Student: The target is a bacterial GGDEF domain-containing protein.

Target sequence: MAQIANLECFKLLIKHEIGELKRIKKDLNLDEHIPGVDNFSIVLLYSEFSLKDYLQSVVSSMRASDIIATLDNFILCLLPGTDKEGGIHLAEGIKDFLGERGYYIVITYPEDGSSYEELMASLELYSSSKGKRVPAL

Starting nanobody sequence: QVQLQESGGGLVQAGGSLRLSCAASGTITRHTLMGWYRQAPGKQREWVAGIAYDGIATYADFVKGRFTISRDNAKNTVFLQMNSLKPEDTAVYYCNRRDLNLYGGEDPWGKGTQVTVSS

In silico complex, binder last:
Amino acid sequence: MAQIANLECFKLLIKHEIGELKRIKKDLNLDEHIPGVDNFSIVLLYSEFSLKDYLQSVVSSMRASDIIATLDNFILCLLPGTDKEGGIHLAEGIKDFLGERGYYIVITYPEDGSSYEELMASLELYSSSKGKRVPAL
Amino acid sequence: QVQLQESGGGLVQAGGSLRLSCAASGTITRHTLMGWYRQAPGKQREWVAGIAYDGIATYADFVKGRFTISRDNAKNTVFLQMNSLKPEDTAVYYCNRRDLNLYGGEDPWGKGTQVTVSS
Repeated sequence: MAQIANLECFKLLIKHEIGELKRIKKDLNLDEHIPGVDNFSIVLLYSEFSLKDYLQSVVSSMRASDIIATLDNFILCLLPGTDKEGGIHLAEGIKDFLGERGYYIVITYPEDGSSYEELMASLELYSSSKGKRVPAL
Repeated sequence: QVQLQESGGGLVQAGGSLRLSCAASGTITRHTLMGWYRQAPGKQREWVAGIAYDGIATYADFVKGRFTISRDNAKNTVFLQMNSLKPEDTAVYYCNRRDLNLYGGEDPWGKGTQVTVSS
């Protein structure tokens, strides 16, 4: 099952994952993309329903390497080794379980940015272009 | 790939009951979320209910306590008990599964099972 984190820990884990993936590539002299290994996705899912009644069921359904956090009406997921298509798959699965009509945003390293700041900038761009609120990360 | 087969539909009078079954060809795991959808002619498919491995279930508002979703993990089967059926429940009912441990793939939909509720 996934690990539950508070928001500060969630943010630190994103920064850690970026740093570790960069370190591994540098130390092993790996310049090529390695599918399923050298990426991660962040899913932000807005829900109009109470998330606390169903959070444990979602957590139990996710991988042990996955990280989940909640803030207000958002579920936040950090998905190691997961491309954008995989992040969408998880978001749609949660929506199917909850019957959720709310929106979600998927941000993927390195496709959407190669630093924490670039990933957050991409998140803000998606948020503003879709007119959707997101939590401050 | 997992194949899904829905059964248990039929013709029933309003106020009656039906129990739908959905057999999955693959193993249901703790990562498997199961659900029921329905589609009436000329309408979009709509979500009816969902269930997680731990047995926690969610329902669409229009269910109003009339339907119960359940799962039998040993038989790789999910059920939908439908009570107090109304003519507006007439639709083809589809089950769906999504394994959150699998990324980048979607399971195909089954053929569904017809439920017809007469006045």

Tutor: All the structures and binding outcomes we discuss are computed, not measured.

Student: What does Leu33Thr/Leu100Ser do to the starting nanobody?

Tutor: It is predicted to bind more weakly, so the starting design remains the parent, the best so far. In CDR1, Thr33 rests against target Phe97 as leucine does. In CDR3, Leu100 packs against target Ser61, Leu90 and Gly93, whereas the small, polar serine only grazes Thr82, Gly86 and Leu90. Binder His31 also loses its hydrogen bond to the target Ser61 backbone, although binder Tyr53 gains contact with that serine. Lost hydrophobic packing is a plausible cause, but neither substitution is tested alone.

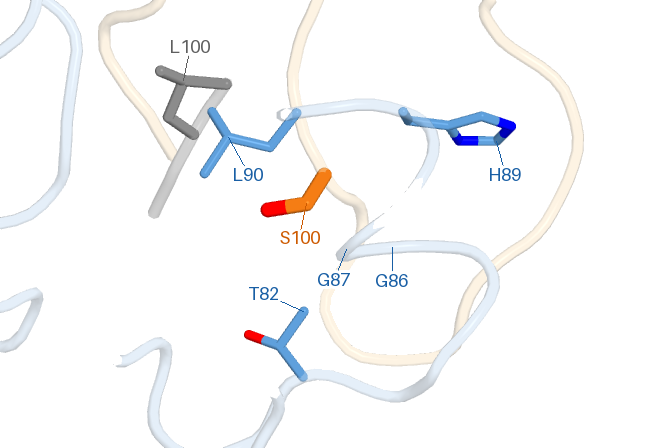
Leu100Ser near target Gly86, His89 and Leu90, with the old binder laid onto the new pose, the old side chain gray, the new one orange and target residues blue. Here and below, any dashes link polar atoms that lie close in one sampled model; some don't hold up in repeat predictions, and the text doesn't count them.

Student: How about Arg30Ile/Ile56Glu?

Tutor: This design underperforms the parent in silico. Binder Arg30 hydrogen-bonds to the backbone of target Ser60, which an isoleucine side chain cannot do. In CDR2, Glu56 keeps the contact with target Tyr54 and adds Ser57 and Phe97, but places a charge beside aromatic rings. Either change could be responsible.

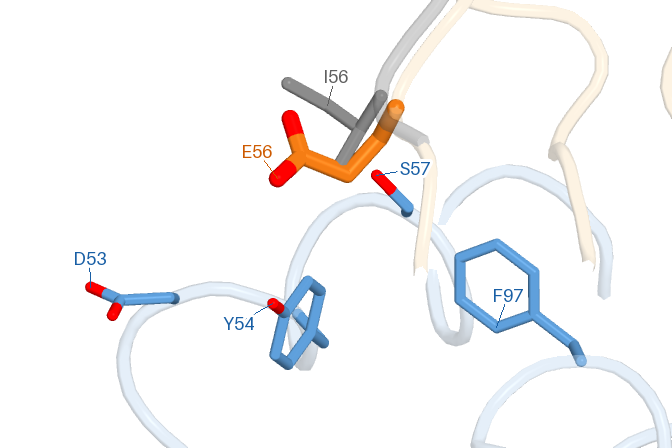
Ile56Glu with target Asp53, Tyr54, Ser57 and Phe97.

Student: And Ala52Leu/Ile56Glu?

Tutor: That brings a large predicted loss. Binder Glu56 sits as before. Ala52 in CDR2 touches target Phe97, and leucine extends to Ser57 and Val58 as well. Meanwhile, binder Arg30 loses its hydrogen bond and framework Trp47 loses contact with target Leu98. The extra bulk may shift the nanobody out of position.

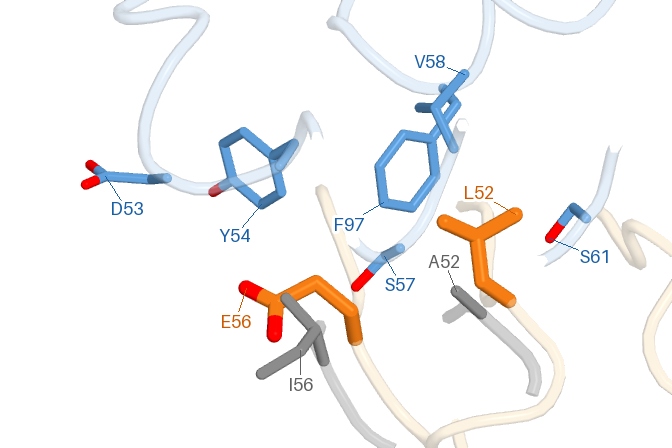
Ala52Leu/Ile56Glu beside target Tyr54, Ser57, Val58 and Phe97.

Student: What happens with Arg98Tyr?

Tutor: It is expected to be a stronger binder and becomes the parent. In CDR3, Arg98 lies against target His89, Glu92 and Gly93, with a hydrogen bond to His89 and a salt bridge to Asp96. Tyrosine gives up those polar bonds but packs against all these residues. A flat ring may suit this helix surface, where glycine leaves room, better than a flexible, charged chain. The contacts alone do not explain the gain, since binder Arg30, Trp47 and Leu100 also lose some.

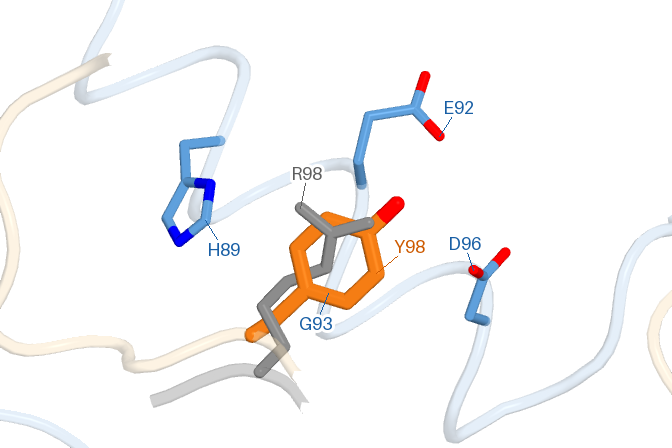
Arg98Tyr with target His89, Glu92, Gly93 and Asp96.

Student: How does Asp54Trp/Leu102Met fare?

Tutor: It is predicted to be very damaging. In the parent, Asp54 in CDR2 hydrogen-bonds to target Ser57, while Leu102 in CDR3 only brushes target His89. The variant cannot be placed reliably, so its contacts are unknown. I suspect the exchange of a small hydrogen-bond acceptor for a bulky ring, though methionine may contribute.

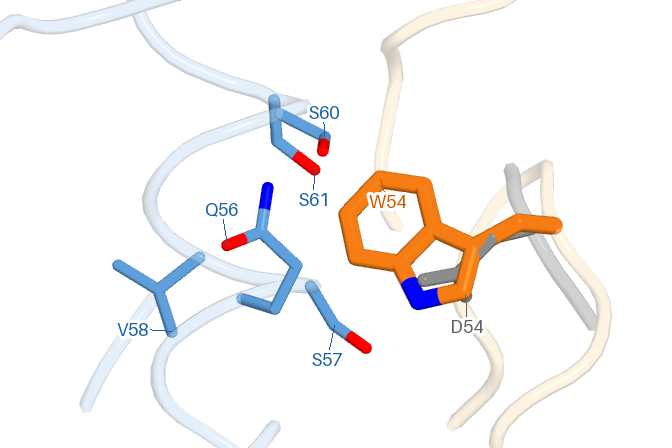
Asp54Trp laid onto the parent's pose, near target Gln56, Ser57 and Ser60.

Student: What about Asp107Ile?

Tutor: It is predicted to be tolerated, with essentially no change, and is not carried forward. Neither side chain at this CDR3 position makes lasting contact with the target, which probably explains the indifference. Target Asp96 gains a hydrogen bond from binder Tyr98 and loses contact with binder Trp47.

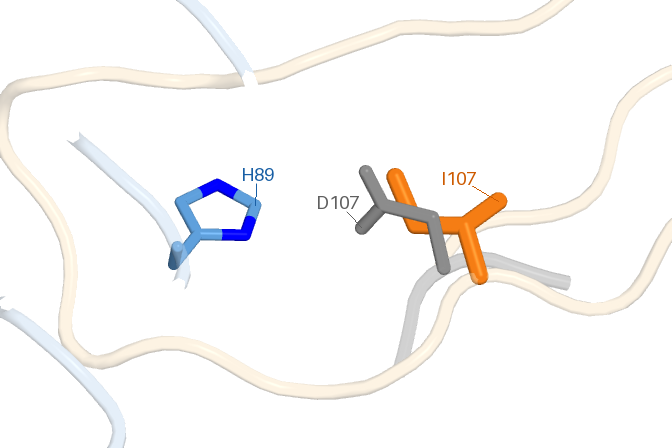
Asp107Ile with target His89.

Student: And Leu100Phe?

Tutor: The design is expected to be a weaker binder. The parent's Leu100 contacts target Ser61 and Leu90, and phenylalanine also reaches Met62, Gly93 and Ile94. Those added contacts do not explain the result. Perhaps the rigid ring fits this hydrophobic patch less comfortably than leucine, even while touching more of it.

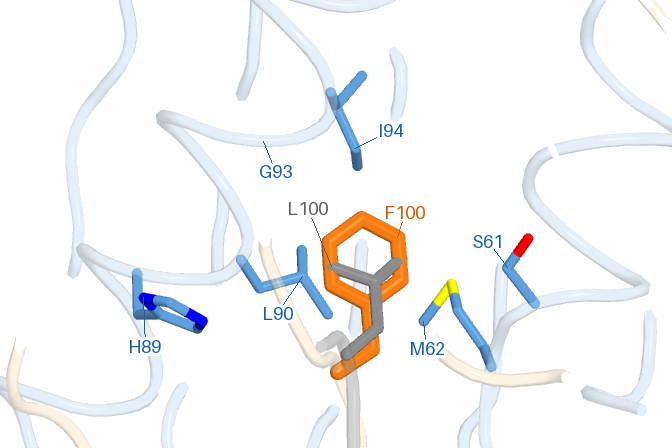
Leu100Phe among target Ser61, Met62, Leu90, Gly93 and Ile94.

Student: What comes of Asp54Leu/Tyr103His?

Tutor: A large predicted loss, with no dependable bound structure. Leucine cannot reproduce the hydrogen bond from binder Asp54 to target Ser57. Tyr103 in CDR3 hydrogen-bonds to target Arg63 and rests on Thr82, which the shorter histidine might not reach. This design cannot separate the effects.

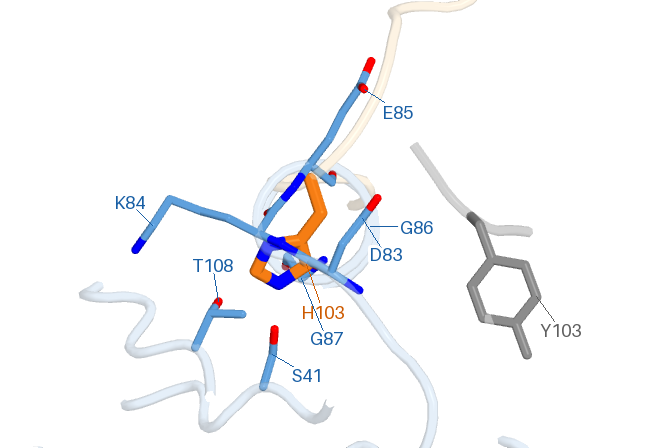
Tyr103His laid onto the parent's pose, near target Asp83, Glu85 and Gly86.

Student: How does His31Tyr/Ala52Pro compare with the parent?

Tutor: It underperforms badly in silico, and its position on the target is uncertain. Binder His31 hydrogen-bonds to the backbone of target Ser61, and binder Ala52 sits against target Phe97. Tyrosine may be too long to keep that bond, and proline may distort CDR2, but both are inferences.

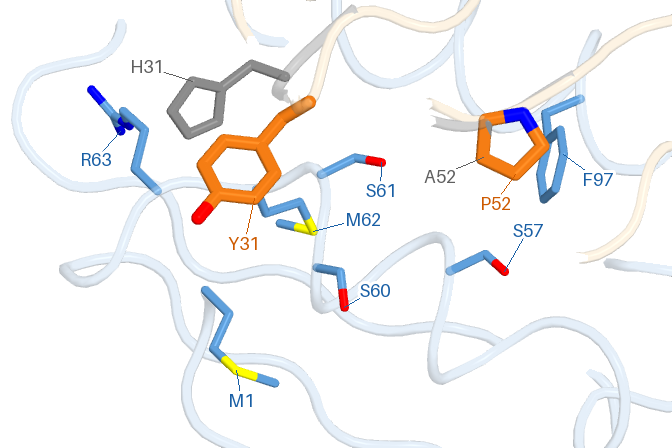
His31Tyr/Ala52Pro laid onto the parent's pose, with target Ser57, Ser60, Ser61 and Phe97.

Student: What does Leu102Ile/Tyr103Arg do?

Tutor: It is predicted to bind more tightly, and both substitutions join Tyr98 in the parent. Binder residue 102 stays peripheral, now skimming target Arg63 instead of His89. Arg103 trades tyrosine's hydrogen bond to target Arg63 for a salt bridge with Asp66 and a hydrogen bond to Thr82, while packing against Arg63, Gly86 and Leu90. Binder Asn101 also gains hydrogen bonds to target Arg63. These interactions seem to outweigh having the positively charged arginines close together, although the gain belongs to the pair of substitutions.

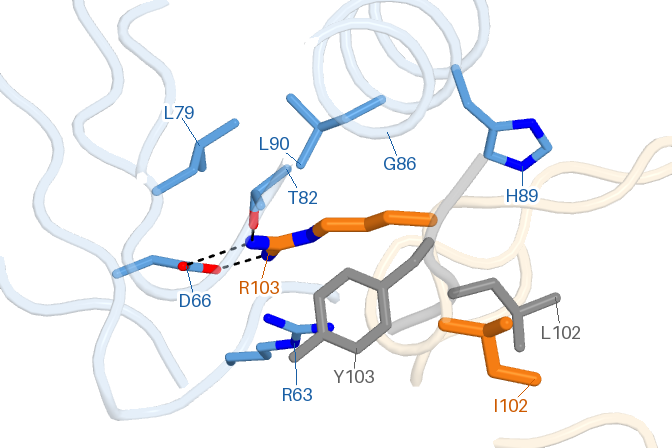
Leu102Ile/Tyr103Arg with target Arg63, Asp66, Thr82, Gly86 and Leu90.

Student: What is the effect of Leu100His?

Tutor: Binding is predicted to be far weaker. In this parent, Leu100 nestles against target Ser61, Met62 and Leu90. The variant has no trustworthy placement, but a polar ring is probably a poor match for the target's greasy methionine and leucine.

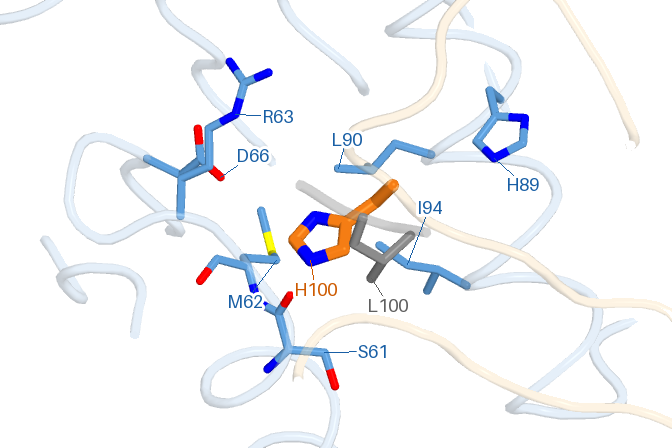
Leu100His laid onto the parent's pose, near target Ser61, Met62, Leu90 and Ile94.

Student: And Gly50Asp/Leu100Ile?

Tutor: The pair is predicted to be severely damaging and leaves the bound arrangement unresolved. Gly50 in CDR2 lies just within reach of target Phe97, so aspartate may force bulk and charge beside that ring. Isoleucine keeps binder position 100 hydrophobic but branches closer to the backbone. Either could spoil the fit.

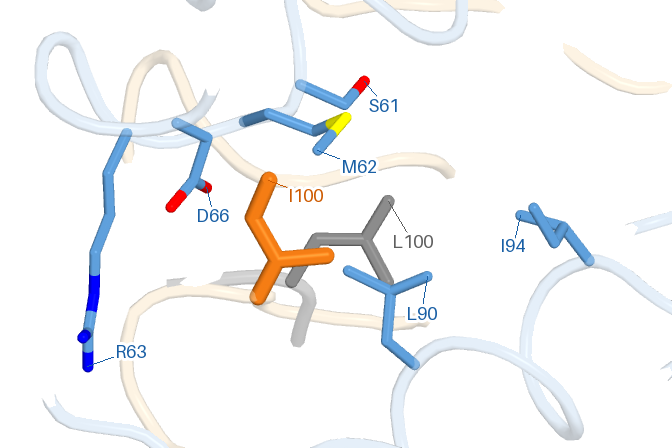
Leu100Ile with target Ser61, Met62, Leu90 and Ile94.

Student: What about Asp54Leu by itself?

Tutor: It is expected to be a much weaker binder, and the complex cannot be modelled with confidence. Here the substitution is isolated, so it needs no help from Tyr103His to cause a loss. Together with the Trp54 design, this suggests that target Ser57 favors a small, polar hydrogen-bonding partner.

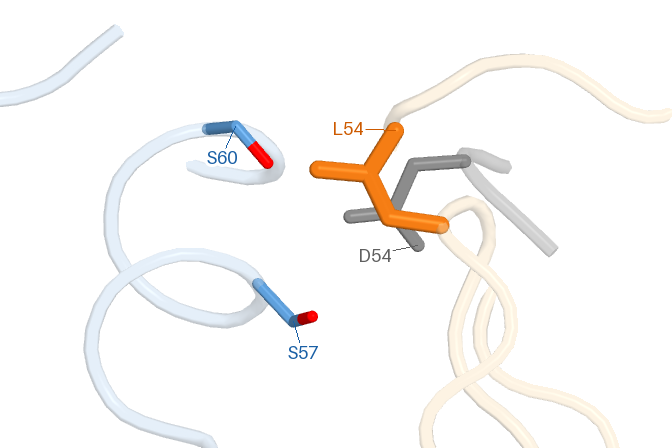
Asp54Leu beside target Ser57 and Ser60.

Student: How does Asn101Asp/Gly105Pro turn out?

Tutor: It outperforms the parent in silico and takes its place. Both positions are in CDR3. Asp101 keeps asparagine's packing and backbone hydrogen bond with target Arg63, while the side-chain hydrogen bond becomes a salt bridge. Gly105 lightly touches target Glu85 and His89, and proline only His89. Charge pairing is an attractive explanation, but proline may also stiffen the loop, and their contributions are not separated.

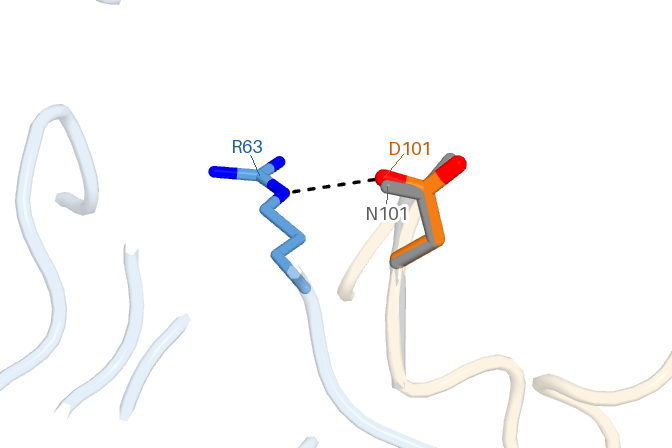
Asn101Asp with target Arg63.

Student: What happens with His31Leu/Ala52Ile?

Tutor: There is a large predicted loss. Binder Leu31 still touches target Ser61 but lacks histidine's hydrogen bond to its backbone. Binder Ile52 reaches target Ser57 as well as Phe97, and the hydrogen bonds from binder Arg30 and Asp54 disappear. As with Leu52, a larger side chain may disturb nearby polar contacts, though the change at 31 could matter as much.

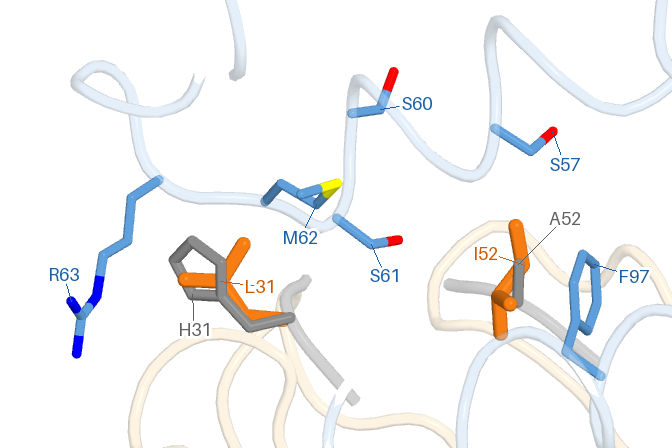
His31Leu/Ala52Ile near target Ser57, Ser60, Ser61 and Phe97.

Student: And Arg30His/Leu33Trp?

Tutor: This design is predicted to bind far more weakly. Binder residue 30 exchanges its hydrogen bond to target Ser60 for one from its own backbone to Ser61. Binder Leu33 packs against target Gly93 and Phe97, whereas tryptophan spreads over Ser57, Val58, Ser61, Ile94 and Phe97 and hydrogen-bonds to Ser61. However, framework Tyr37 loses packing against target Asp96, and framework Trp47 against target Gly99 and Glu100. The big ring may lever the framework away.

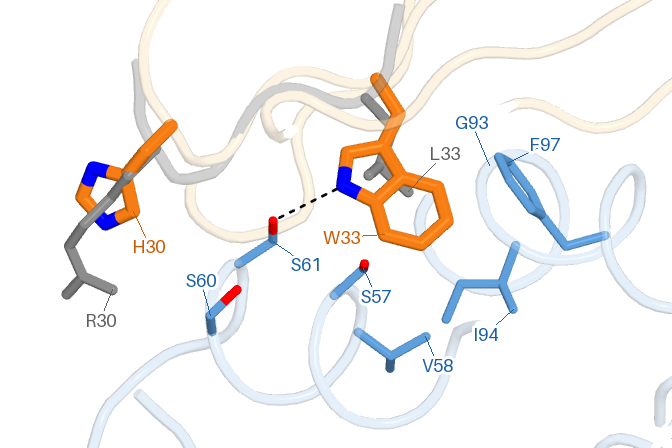
Arg30His/Leu33Trp with target Ser57, Ser60, Ser61, Ile94 and Phe97.

Student: What does Leu33Tyr/Thr58Asn give?

Tutor: It underperforms by a wide margin in silico. Binder Tyr33 keeps leucine's contacts and adds target Ser61 and Ile94. In CDR2, Asn58 retains threonine's contact with target Tyr54 and its hydrogen bond to the Phe97 backbone, but no longer packs against Phe97. Binder Asp54 also loses packing with target Ser57. Crowding at 33 or poorer coverage of the target's phenylalanine could account for this.

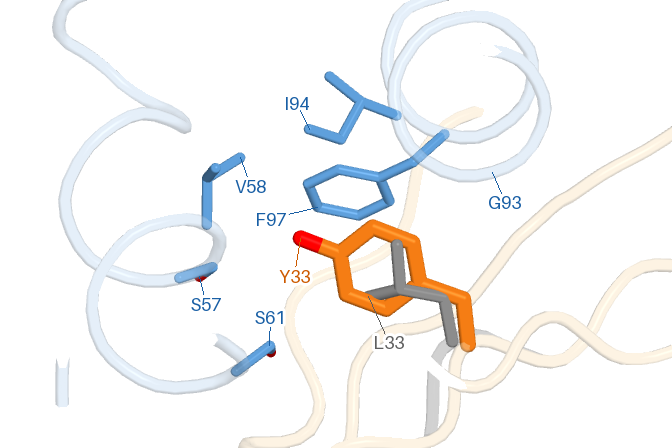
Leu33Tyr among target Ser61, Gly93, Ile94 and Phe97.

Student: Which design is best overall?

Tutor: The one carrying Arg98Tyr/Asn101Asp/Leu102Ile/Tyr103Arg/Gly105Pro, all in CDR3. It is predicted to bind far more tightly than the starting nanobody, and its interface is modelled with confidence.

Its sequence is: QVQLQESGGGLVQAGGSLRLSCAASGTITRHTLMGWYRQAPGKQREWVAGIAYDGIATYADFVKGRFTISRDNAKNTVFLQMNSLKPEDTAVYYCNRYDLDIRGPEDPWGKGTQVTVSS

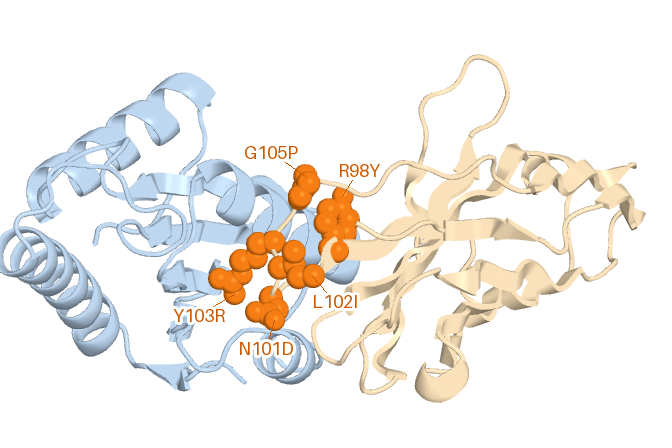
The whole final complex, with the target pale blue, the binder pale orange and the side chains that differ from the start as orange spheres.

Student: So what does this target want from a binder?

Tutor: In CDR3, the predictions favor tyrosine at 98, lying against the target helix at His89, Glu92 and Gly93, and leucine at 100, fitting the hydrophobic patch of target Met62, Leu90 and Ile94. They also favor complementary charges, with binder Asp101 facing target Arg63 and binder Arg103 reaching target Asp66, though each arrives alongside another substitution. Binder positions 102, 105 and 107 make little direct contact.

Elsewhere, they favor keeping the starting residues. Binder Leu33, Ala52, Ile56 and Thr58 surround target Phe97 with small or medium, uncharged side chains. Binder Arg30, His31 and Asp54 supply hydrogen bonds to target Ser60, Ser61 and Ser57, respectively. In the framework, Tyr37 and Trp47 meet target Asp96, and binder Asp61 pairs with target Arg101.

The clearest things to avoid in the binder are leucine at 54 and phenylalanine or histidine at 100, each a predicted loss on its own. Paired substitutions also argue against aromatic rings at 33, anything larger than alanine at 52, and acidic residues at 50 or 56. Across these designs, the predictions favor side chains that match the local shape and charge over those that simply touch more of the target.